# Side-chain changes in a minibinder against a SnoaL-like domain-containing protein

Target, a SnoaL-like domain-containing protein: MSSSTGSVDAVTVAQLHQLYGRQSHLIDGGDAAGWAQTFTDDGEFHSPSYPEPVAGTDALIAFAERFHTRARAANEVHRHVITNVVIDEVRDGAATVRAYLQIVATSIGGDSRLVRMTTLTDRVVPVGDRWRIARRDIRRDDAA

Starting minibinder, 73 residues: MTFEELPEEEKKRVRRAIYNPILDIFEARLQALDKEIEETGSEEAKKAYEEVSKTYIILLDLGYGPNGDGLDI

Here is the predicted structure of the unmutated complex.
């Protein structure tokens, strides 16, 4: 018999919302190492944007650094807006989470634009007293 | 089979193989210039940063598509 799908502990919900809020502030603030630490040490980022997943701390750091360097070189501010967070299941200590992820770019002195509308599905696990993402799967709304 | 005949996923793989090492070099340079600007306020470093940034954006677009569409996180 599976665990209840409608009965996720309120503390767990709050902790996962903190994880996502913190994660966005880390990447948007240029803290690539902090962003990578929101994943497990062998954590994986899967997206149709990349033929292979980005896996492990060093690769995730480099991945986030490239994103930040691009924003700075283009004189833009980027925001990762995570909303519509649903914890589908908590089983054997791991959580399955779905959310919307929007990337908004603002040109300094100019307008904001929606760069990407995506959905994410995360497998999140406890490491010490924190939740960390073991695997993120991105689906892009513009993908076929 | 020419490059243009490759499936889109293979085209991405080829572009990234070519451009990622180049982007790594430019990113290291931009990061070093940022540090120099922060530490010294050098006007030469600010000018160099601006010039290197223009080329970097072109290279990023070549590797990841216009506006960096293929670089999402």
């Amino acid at each position: 018999m599976s665990s209840s799908t409608g009965s996720v502990d309120a503390v767990t919900v709050a902790q996962l919302h903190q994880l996502y809020g913190r994660q966005s502030h880390l990447i948007d603030g240029g803290d690539a190492a902090g962003w990578a630490q929101t994943f497990t040490d062998d954590g994986e980022f899967h997206s149709p944007s990349y033929p292979e997943p980005v896996a492990g701390t060093d690769a995730l750091i480099a991945f986030a650094e490239r994103f930040h360097t691009r924003a700075r070189a283009a004189n833009e501010v980027h925001r990762h807006v995570i909303t519509n967070v649903v914890i589908d299941e908590v089983r054997d200590g791991a959580a399955t989470v779905r959310a919307y992820l929007q990337i908004v770019a603002t040109s300094i002195g100019g307008d904001s634009r929606l760069v990407r509308m995506t959905t994410l599905t995360d497998r999140v696990v406890p490491v010490g007293d924190r939740w960390r993402i073991a695997r993120r799967d991105i689906r892009r709304d513009d993908a076929a | 089979m020419t490059f243009e005949e490759l499936p889109e996923e293979e085209k991405k793989r080829v572009r990234r193989a070519i451009y990622n090492p180049i982007l790594d070099i430019f990113e290291a340079r931009l990061q070093a210039l940022d540090k120099e600007i922060e530490e010294t306020g050098s006007e030469e470093a600010k000018k160099a940063y601006e010039e290197v940034s223009k080329t970097y954006i072109i290279l990023l677009d070549l590797g990841y598509g216009p506006n960096g569409d293929g670089l999402d996180i």

The binder's two helices lie against a target helix carrying Arg66, Thr69, Arg70, Arg72 and Ala73. The beginning of binder helix 1 meets the target loop from Ser47 to Glu52. The binder's C-terminal loop reaches the target's strand residues Arg116 and Arg140 and a hydrophobic patch around target Trp35, Phe63 and Phe67.

All structures and binding changes here are computed predictions, not measurements. Each step mutates the template, meaning the best design so far, and is compared with it.

## Step 1: L23Q/D69Y

In the L23Q/D69Y variant, predicted binding is weaker than in the template. Binder Leu23 originally rests against target Arg66, while binder Asp69 forms a salt bridge with target Arg116. The variant cannot be placed reliably, so losing either the nonpolar contact or the charge could be responsible. Neither mutation is kept.

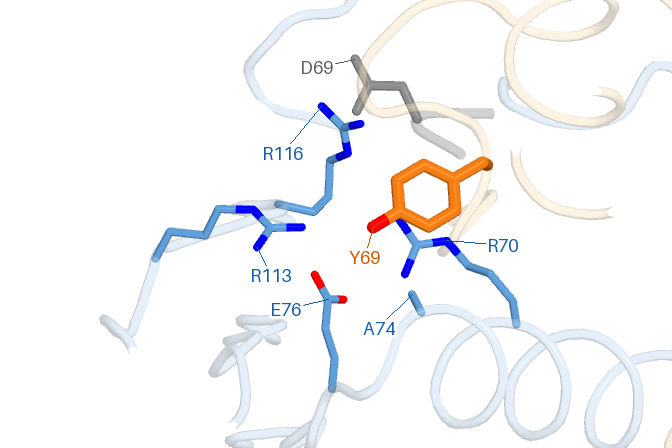
D69Y laid onto the template's pose, with the old side chain gray, the new one orange, and target Arg70, Ala74, Glu76, Arg113 and Arg116 blue. Throughout, dashed lines are the polar contacts of just the one model drawn; the discussion ignores those that don't recur across predictions.

## Step 2: N20T

N20T probably compromises predicted binding, and the template stays. Asn20, in binder helix 1, hydrogen-bonds to target Arg66, which threonine only grazes. Contacts with target Pro51 and Glu52 also disappear, suggesting that the shorter, β-branched side chain unsettles how the helix sits.

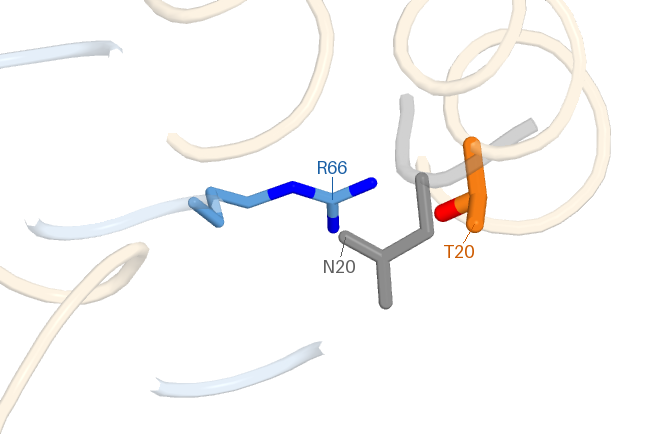
N20T beside target Arg66.

## Step 3: E27Y

For E27Y, the prediction is far worse binding. Glu27, in binder helix 1, lies against target Arg66 and Thr69 and forms a salt bridge with that arginine. Tyrosine removes the charge and adds bulk, either of which might explain why no dependable complex emerges. Glutamate stays.

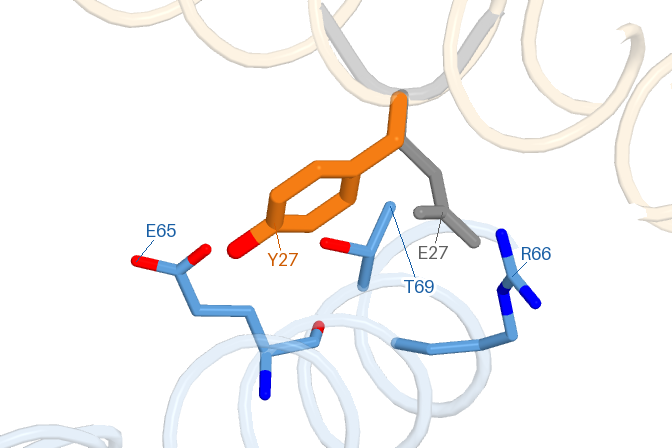
E27Y laid onto the template's pose, with target Glu65, Arg66 and Thr69.

## Step 4: R16D

With R16D, the modelled bond with the target is weaker. Arg16, in binder helix 1, only skims target Ser49, Tyr50 and Pro51, and aspartate holds no consistent contact. The salt bridge to target Glu52 and binder Asn20's hydrogen bond also go, so the cost may be indirect, perhaps reflecting aspartate's poor fit in helices. The mutation is dropped.

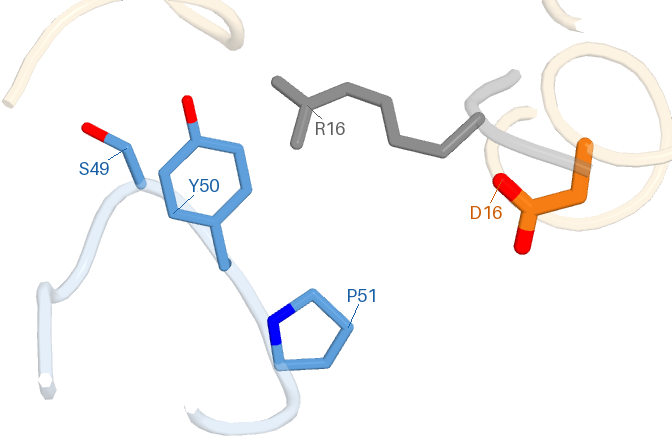
R16D near target Ser49, Tyr50 and Pro51.

## Step 5: Y56D/L60D

In the prediction, Y56D/L60D appears to compromise binding severely. Tyr56 and Leu60, in binder helix 2, together cover target Arg66, Thr69, Arg70 and Ala73. Acids might seem suited to these arginines, but an arginine also has a hydrocarbon stem that larger, nonpolar groups can cover. Losing that cover is a plausible cause, though the variant's placement is uncertain. The template stands.

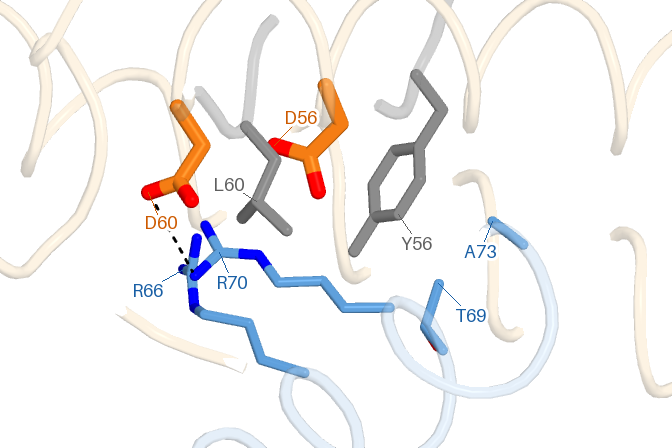
Y56D/L60D with target Arg66, Thr69, Arg70 and Ala73.

## Step 6: I57W/N67Q

The computed call on I57W/N67Q is far worse, and both are discarded. Binder Ile57 touches target Ala73 from helix 2, while binder Asn67 makes a backbone hydrogen bond with target Arg70 from the loop. Tryptophan may be too large where the helices meet, but no trustworthy structure or single mutant tests that idea.

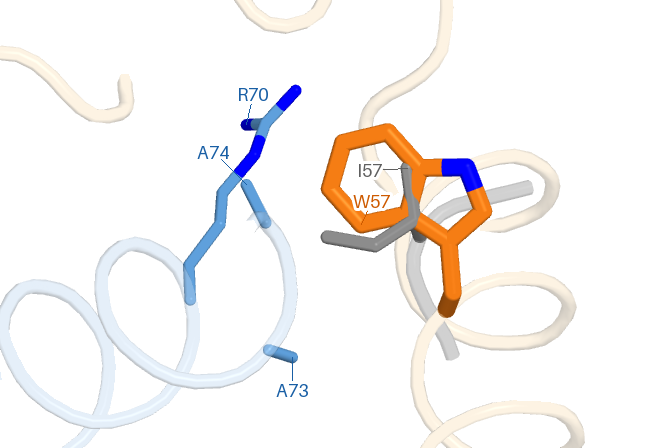
I57W facing target Arg70, Ala73 and Ala74.

## Step 7: Y56V

The Y56V variant is expected to bind more weakly than the template. Binder Tyr56 spreads across target Thr69, Arg70 and Ala73, whereas valine yields no reliable arrangement. Hydrophobicity alone seems insufficient here, and the ring's reach probably matters. Tyrosine stays.

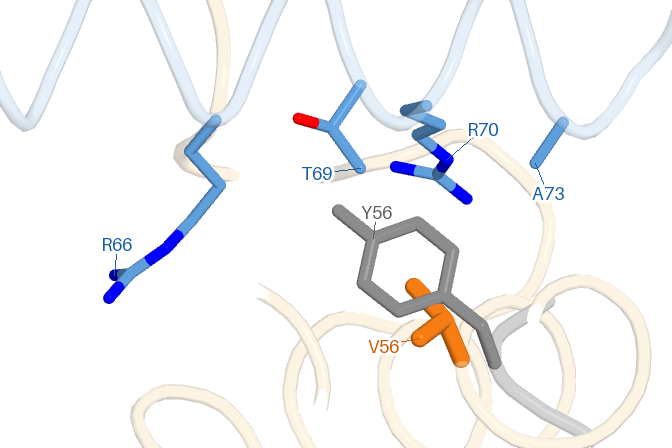
Y56V with target Arg66, Thr69, Arg70 and Ala73.

## Step 8: Y64R/D72A

As modelled, Y64R/D72A appears to weaken binding. Binder Tyr64 touches and hydrogen-bonds to target Arg66; its replacement puts a positive charge near target Arg70. Binder Ala72 keeps the backbone hydrogen bond with target Tyr50 but loses aspartate's bond to target Ser49 and salt bridges to target Arg116 and Arg140. Both mutations look ill suited to a positive surface, and neither is kept.

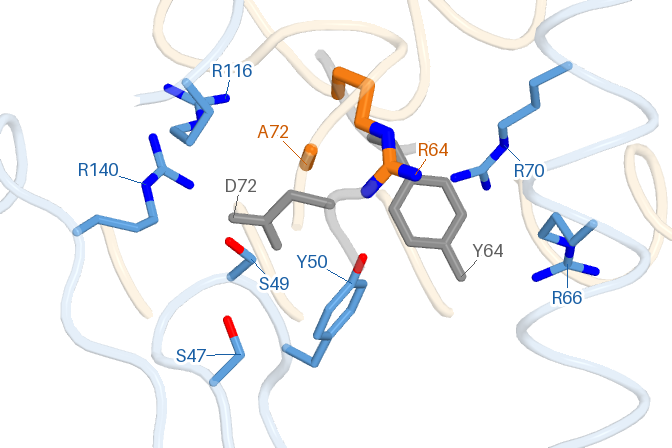
Y64R/D72A among target Ser47, Ser49, Tyr50, Arg66, Arg70, Arg116 and Arg140.

## Step 9: R13V

For R13V, the predicted result is worse. Arg13, in binder helix 1, leans on target Pro51 and pairs with target Glu52. Valine, short and uncharged, makes no lasting contact, and binder Glu9 and Lys12 also leave that proline. Reach and positive charge both seem useful here, and the template is unchanged.

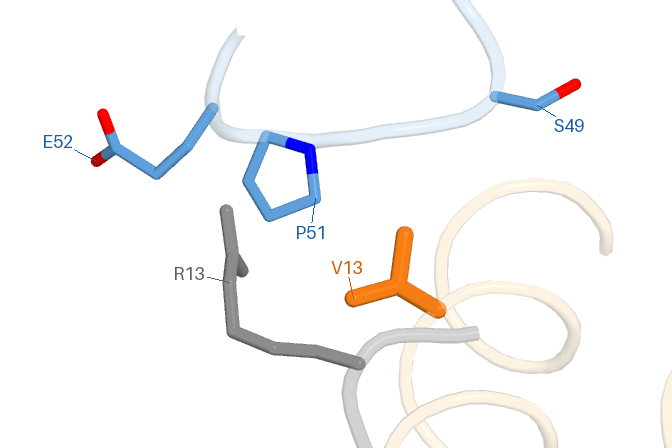
R13V near target Ser49, Pro51 and Glu52.

## Step 10: E9M

In the E9M variant, predicted binding is far stronger, and it becomes the template. Both side chains touch target Pro51 from early in binder helix 1. Elsewhere, binder Gln31 gains a hydrogen bond to target Thr69, and binder Lys12 leaves the proline. These contacts hardly explain so large a gain, though methionine plausibly suits a nonpolar proline ring better than a carboxylate does.

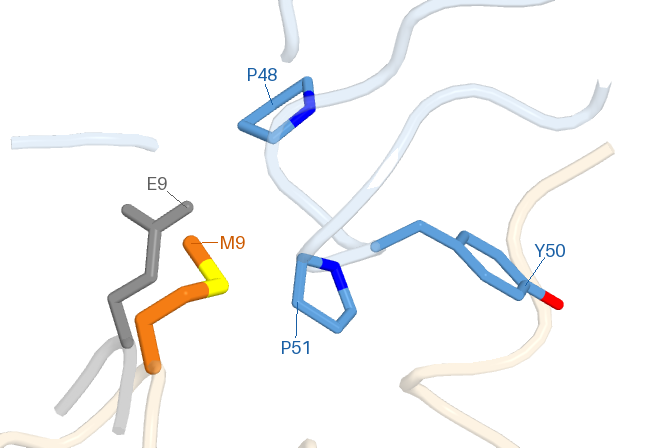
E9M beside target Pro48, Tyr50 and Pro51.

## Step 11: N67D/I73K

N67D/I73K appears to compromise computed binding. Binder residue 67 trades a faint contact with target Arg70 for a backbone hydrogen bond with target Arg140. Binder Ile73 nestles among target Ile27, Trp35, Phe63, Ala64, Phe67 and His80, but lysine merely brushes target Arg70. Vacating the hydrophobic patch is the likelier cause, although the mutations are not tested separately. Both are dropped.

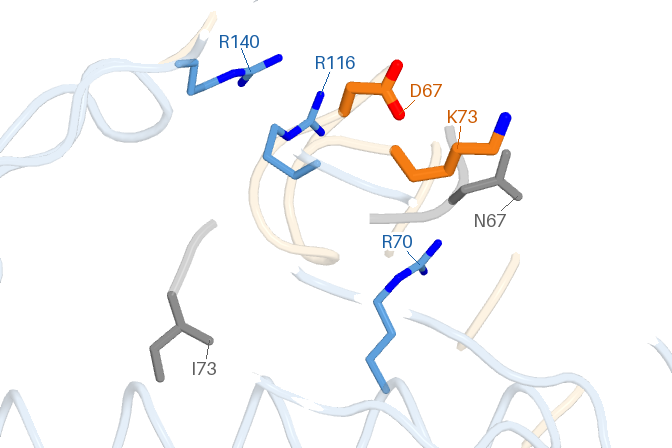
N67D/I73K with the old binder laid onto the new pose, near target Arg70, Arg116 and Arg140.

## Step 12: Y49F

For Y49F, the prediction is essentially no difference. Tyr49, in binder helix 2, lightly contacts target Arg72 and Ala73, and phenylalanine settles against that arginine. The hydroxyl seems dispensable, but the template keeps tyrosine.

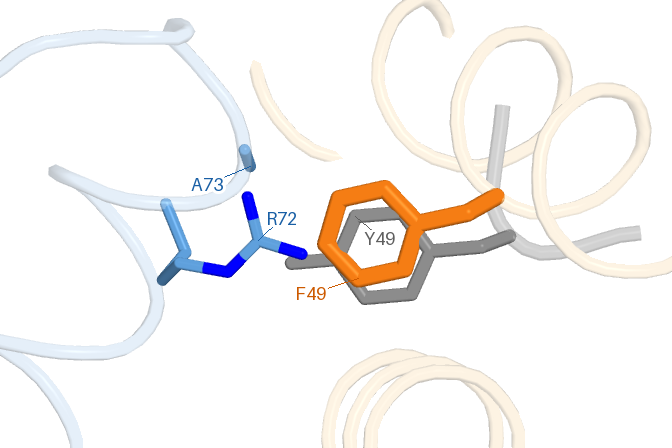
Y49F beside target Arg72 and Ala73.

## Step 13: L60F/L71Y

With L60F/L71Y, the modelled bond with the target is stronger, and both mutations join the template. Binder Phe60 keeps leucine's contacts with target Arg66 and Arg70 and adds target Phe67. In the binder's loop, Leu71 lies on target Arg66 and Phe67, whereas Tyr71 meets target His78 and Val115 and hydrogen-bonds to target Arg113. Binder Asp61 also gains a salt bridge with target Arg70. The rings may fill the interface more fully, but neither can be credited alone.

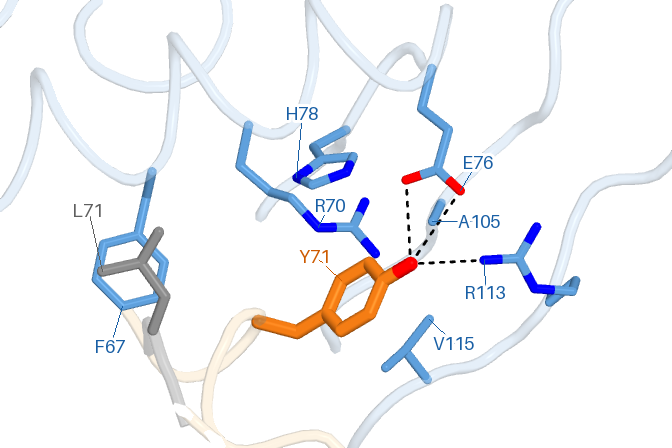
L71Y with the old binder laid onto the new pose, among target residues including Phe67, His78, Arg113 and Val115.

## Step 14: Y56R/D72T

In the prediction, Y56R/D72T appears to weaken binding sharply. Binder Tyr56 covers target Thr69 and Arg70, while binder Asp72 bonds to target Ser49 and Tyr50 and pairs with target Arg116 and Arg140. The variant has no credible placement. Adding a positive charge and removing a negative one probably both work against these arginines. The template stands.

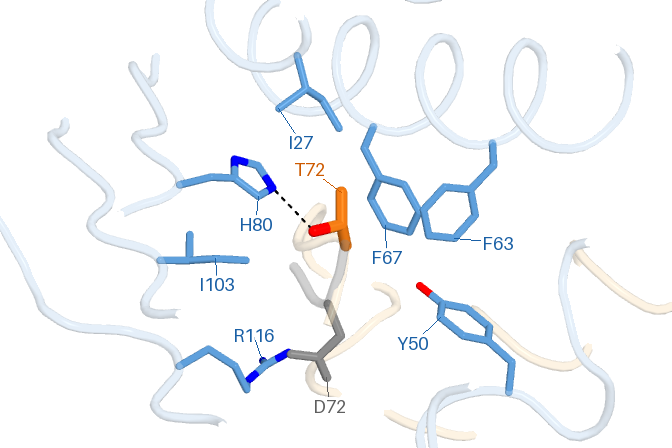
D72T with target Ile27, Tyr50, Phe63, Phe67, His80, Ile103 and Arg116.

## Step 15: R13K/R16W

The computed call on R13K/R16W is about the same, so neither is adopted. Binder Lys13 still touches target Pro51 and Glu52, though without arginine's salt bridge. Binder residue 16 exchanges a hydrogen bond to the backbone of target Ser49 for contact with target Tyr50 and Pro51. Gains and losses may cancel, or both mutations may matter little.

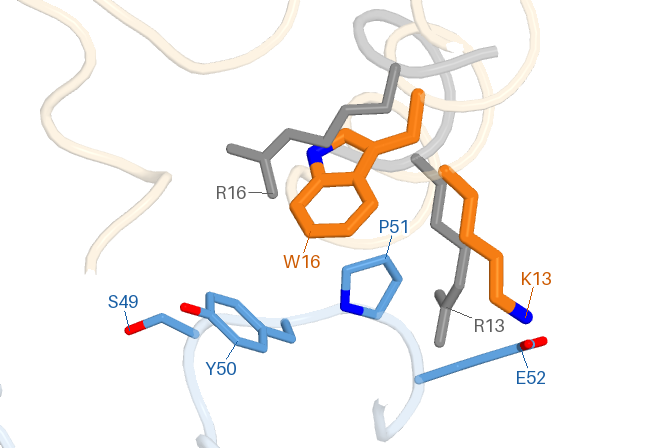
R13K/R16W along target Ser49, Tyr50, Pro51 and Glu52.

## Step 16: R16Q/Y49F

The R16Q/Y49F variant is expected to bind more strongly, and it becomes the template. Binder Gln16 preserves arginine's hydrogen bond to the backbone of target Ser49, without the charge. Binder Phe49 rests on target Arg72 and Ala73, where tyrosine only grazes the arginine, and binder Leu30 and Gln31 regain contact with target Thr69. Y49F alone is neutral in step 12, which hints at a role for glutamine, but that comparison uses a different template.

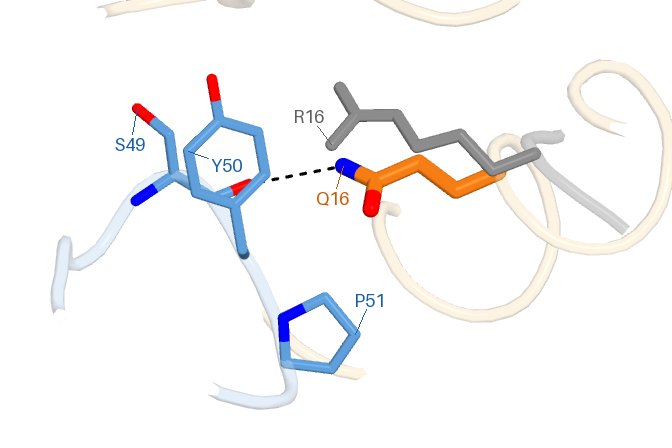
R16Q beside target Ser49, Tyr50 and Pro51.

## Step 17: N20E/G70F

As modelled, N20E/G70F appears to compromise binding. Binder Glu20 keeps the backbone hydrogen bond with target Arg66 but loses asparagine's side-chain bond. Binder Gly70 skims target Ser49, Tyr50 and Arg140, whereas phenylalanine meets target Phe67. Its binder neighbours Asp69 and Tyr71 lose hydrogen bonds, so the loop may need glycine's flexibility, though either mutation could carry the cost. Neither is kept.

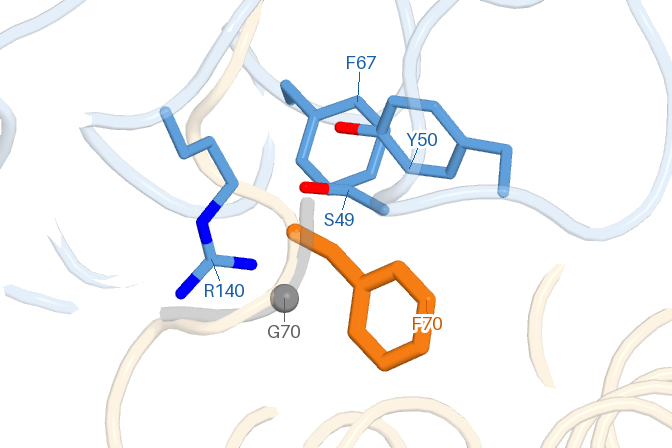
G70F among target Ser49, Tyr50, Phe67 and Arg140.

## Step 18: L23Y/Q31M

For L23Y/Q31M, the prediction is far worse binding, and the template stays. Binder Leu23 rests on target Arg66, but tyrosine finds no stable partner. Binder residue 31 gives up its hydrogen bond to target Thr69 and instead touches target Glu65. Binder Lys12 and Asn20 lose hydrogen bonds too, suggesting that the pair displaces helix 1.

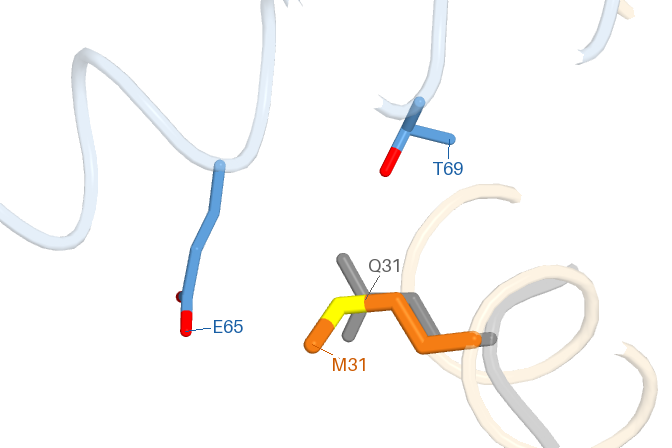
Q31M near target Glu65 and Thr69.

## The best design

The best design is the step 16 variant, carrying E9M/R16Q/Y49F/L60F/L71Y. It is predicted to bind far better than the start, and its interface is modelled with confidence.

Its sequence: MTFEELPEMEKKRVRQAIYNPILDIFEARLQALDKEIEETGSEEAKKAFEEVSKTYIILFDLGYGPNGDGYDI

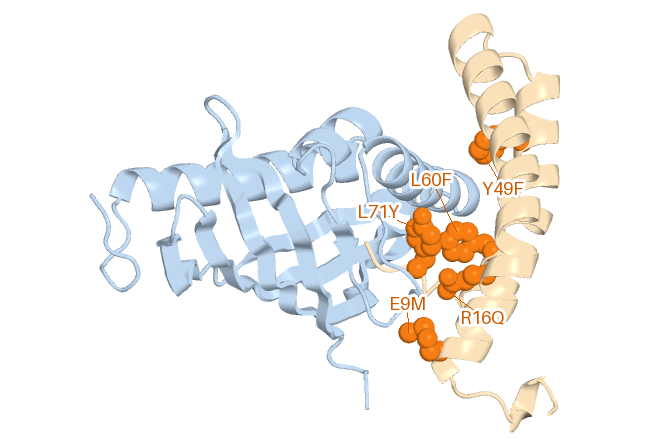
The whole final complex, with the target pale blue, the binder pale orange and the side chains that differ from the start as orange spheres.

## What this target wants from a binder

At the target loop around Pro51, the predictions favor methionine over glutamate at binder position 9 and a long, positive side chain at 13. Binder position 16 accommodates glutamine, arginine or tryptophan in the combinations tried, while aspartate fares worse.

Along the target helix, they favor surrounding the arginines with both polar partners and nonpolar cover. Binder Asn20, Leu23 and Glu27 engage target Arg66, while binder Tyr56 and Phe60 lay rings against target Arg70. Single mutations support binder positions 27 and 56, and probably 20; the evidence for 23 and 60 comes from pairs.

In the binder's C-terminal loop, the favored pattern is aspartate at 69 and 72 near target Arg116 and Arg140, glycine at 70, tyrosine at 71 and hydrophobic isoleucine at 73. All of this rests on paired mutations. Binder Tyr71 also shifts between models, ending against target Phe63, Arg66 and Phe67, so its exact partners are less certain.

The predictions argue against adding positive charge near the target's arginines, removing the acids that pair with them, or shrinking the side chains that cover them. They also suggest keeping charge out of the hydrophobic patch and treating bulky rings at binder positions 23, 27, 57, 69 and 70 with caution.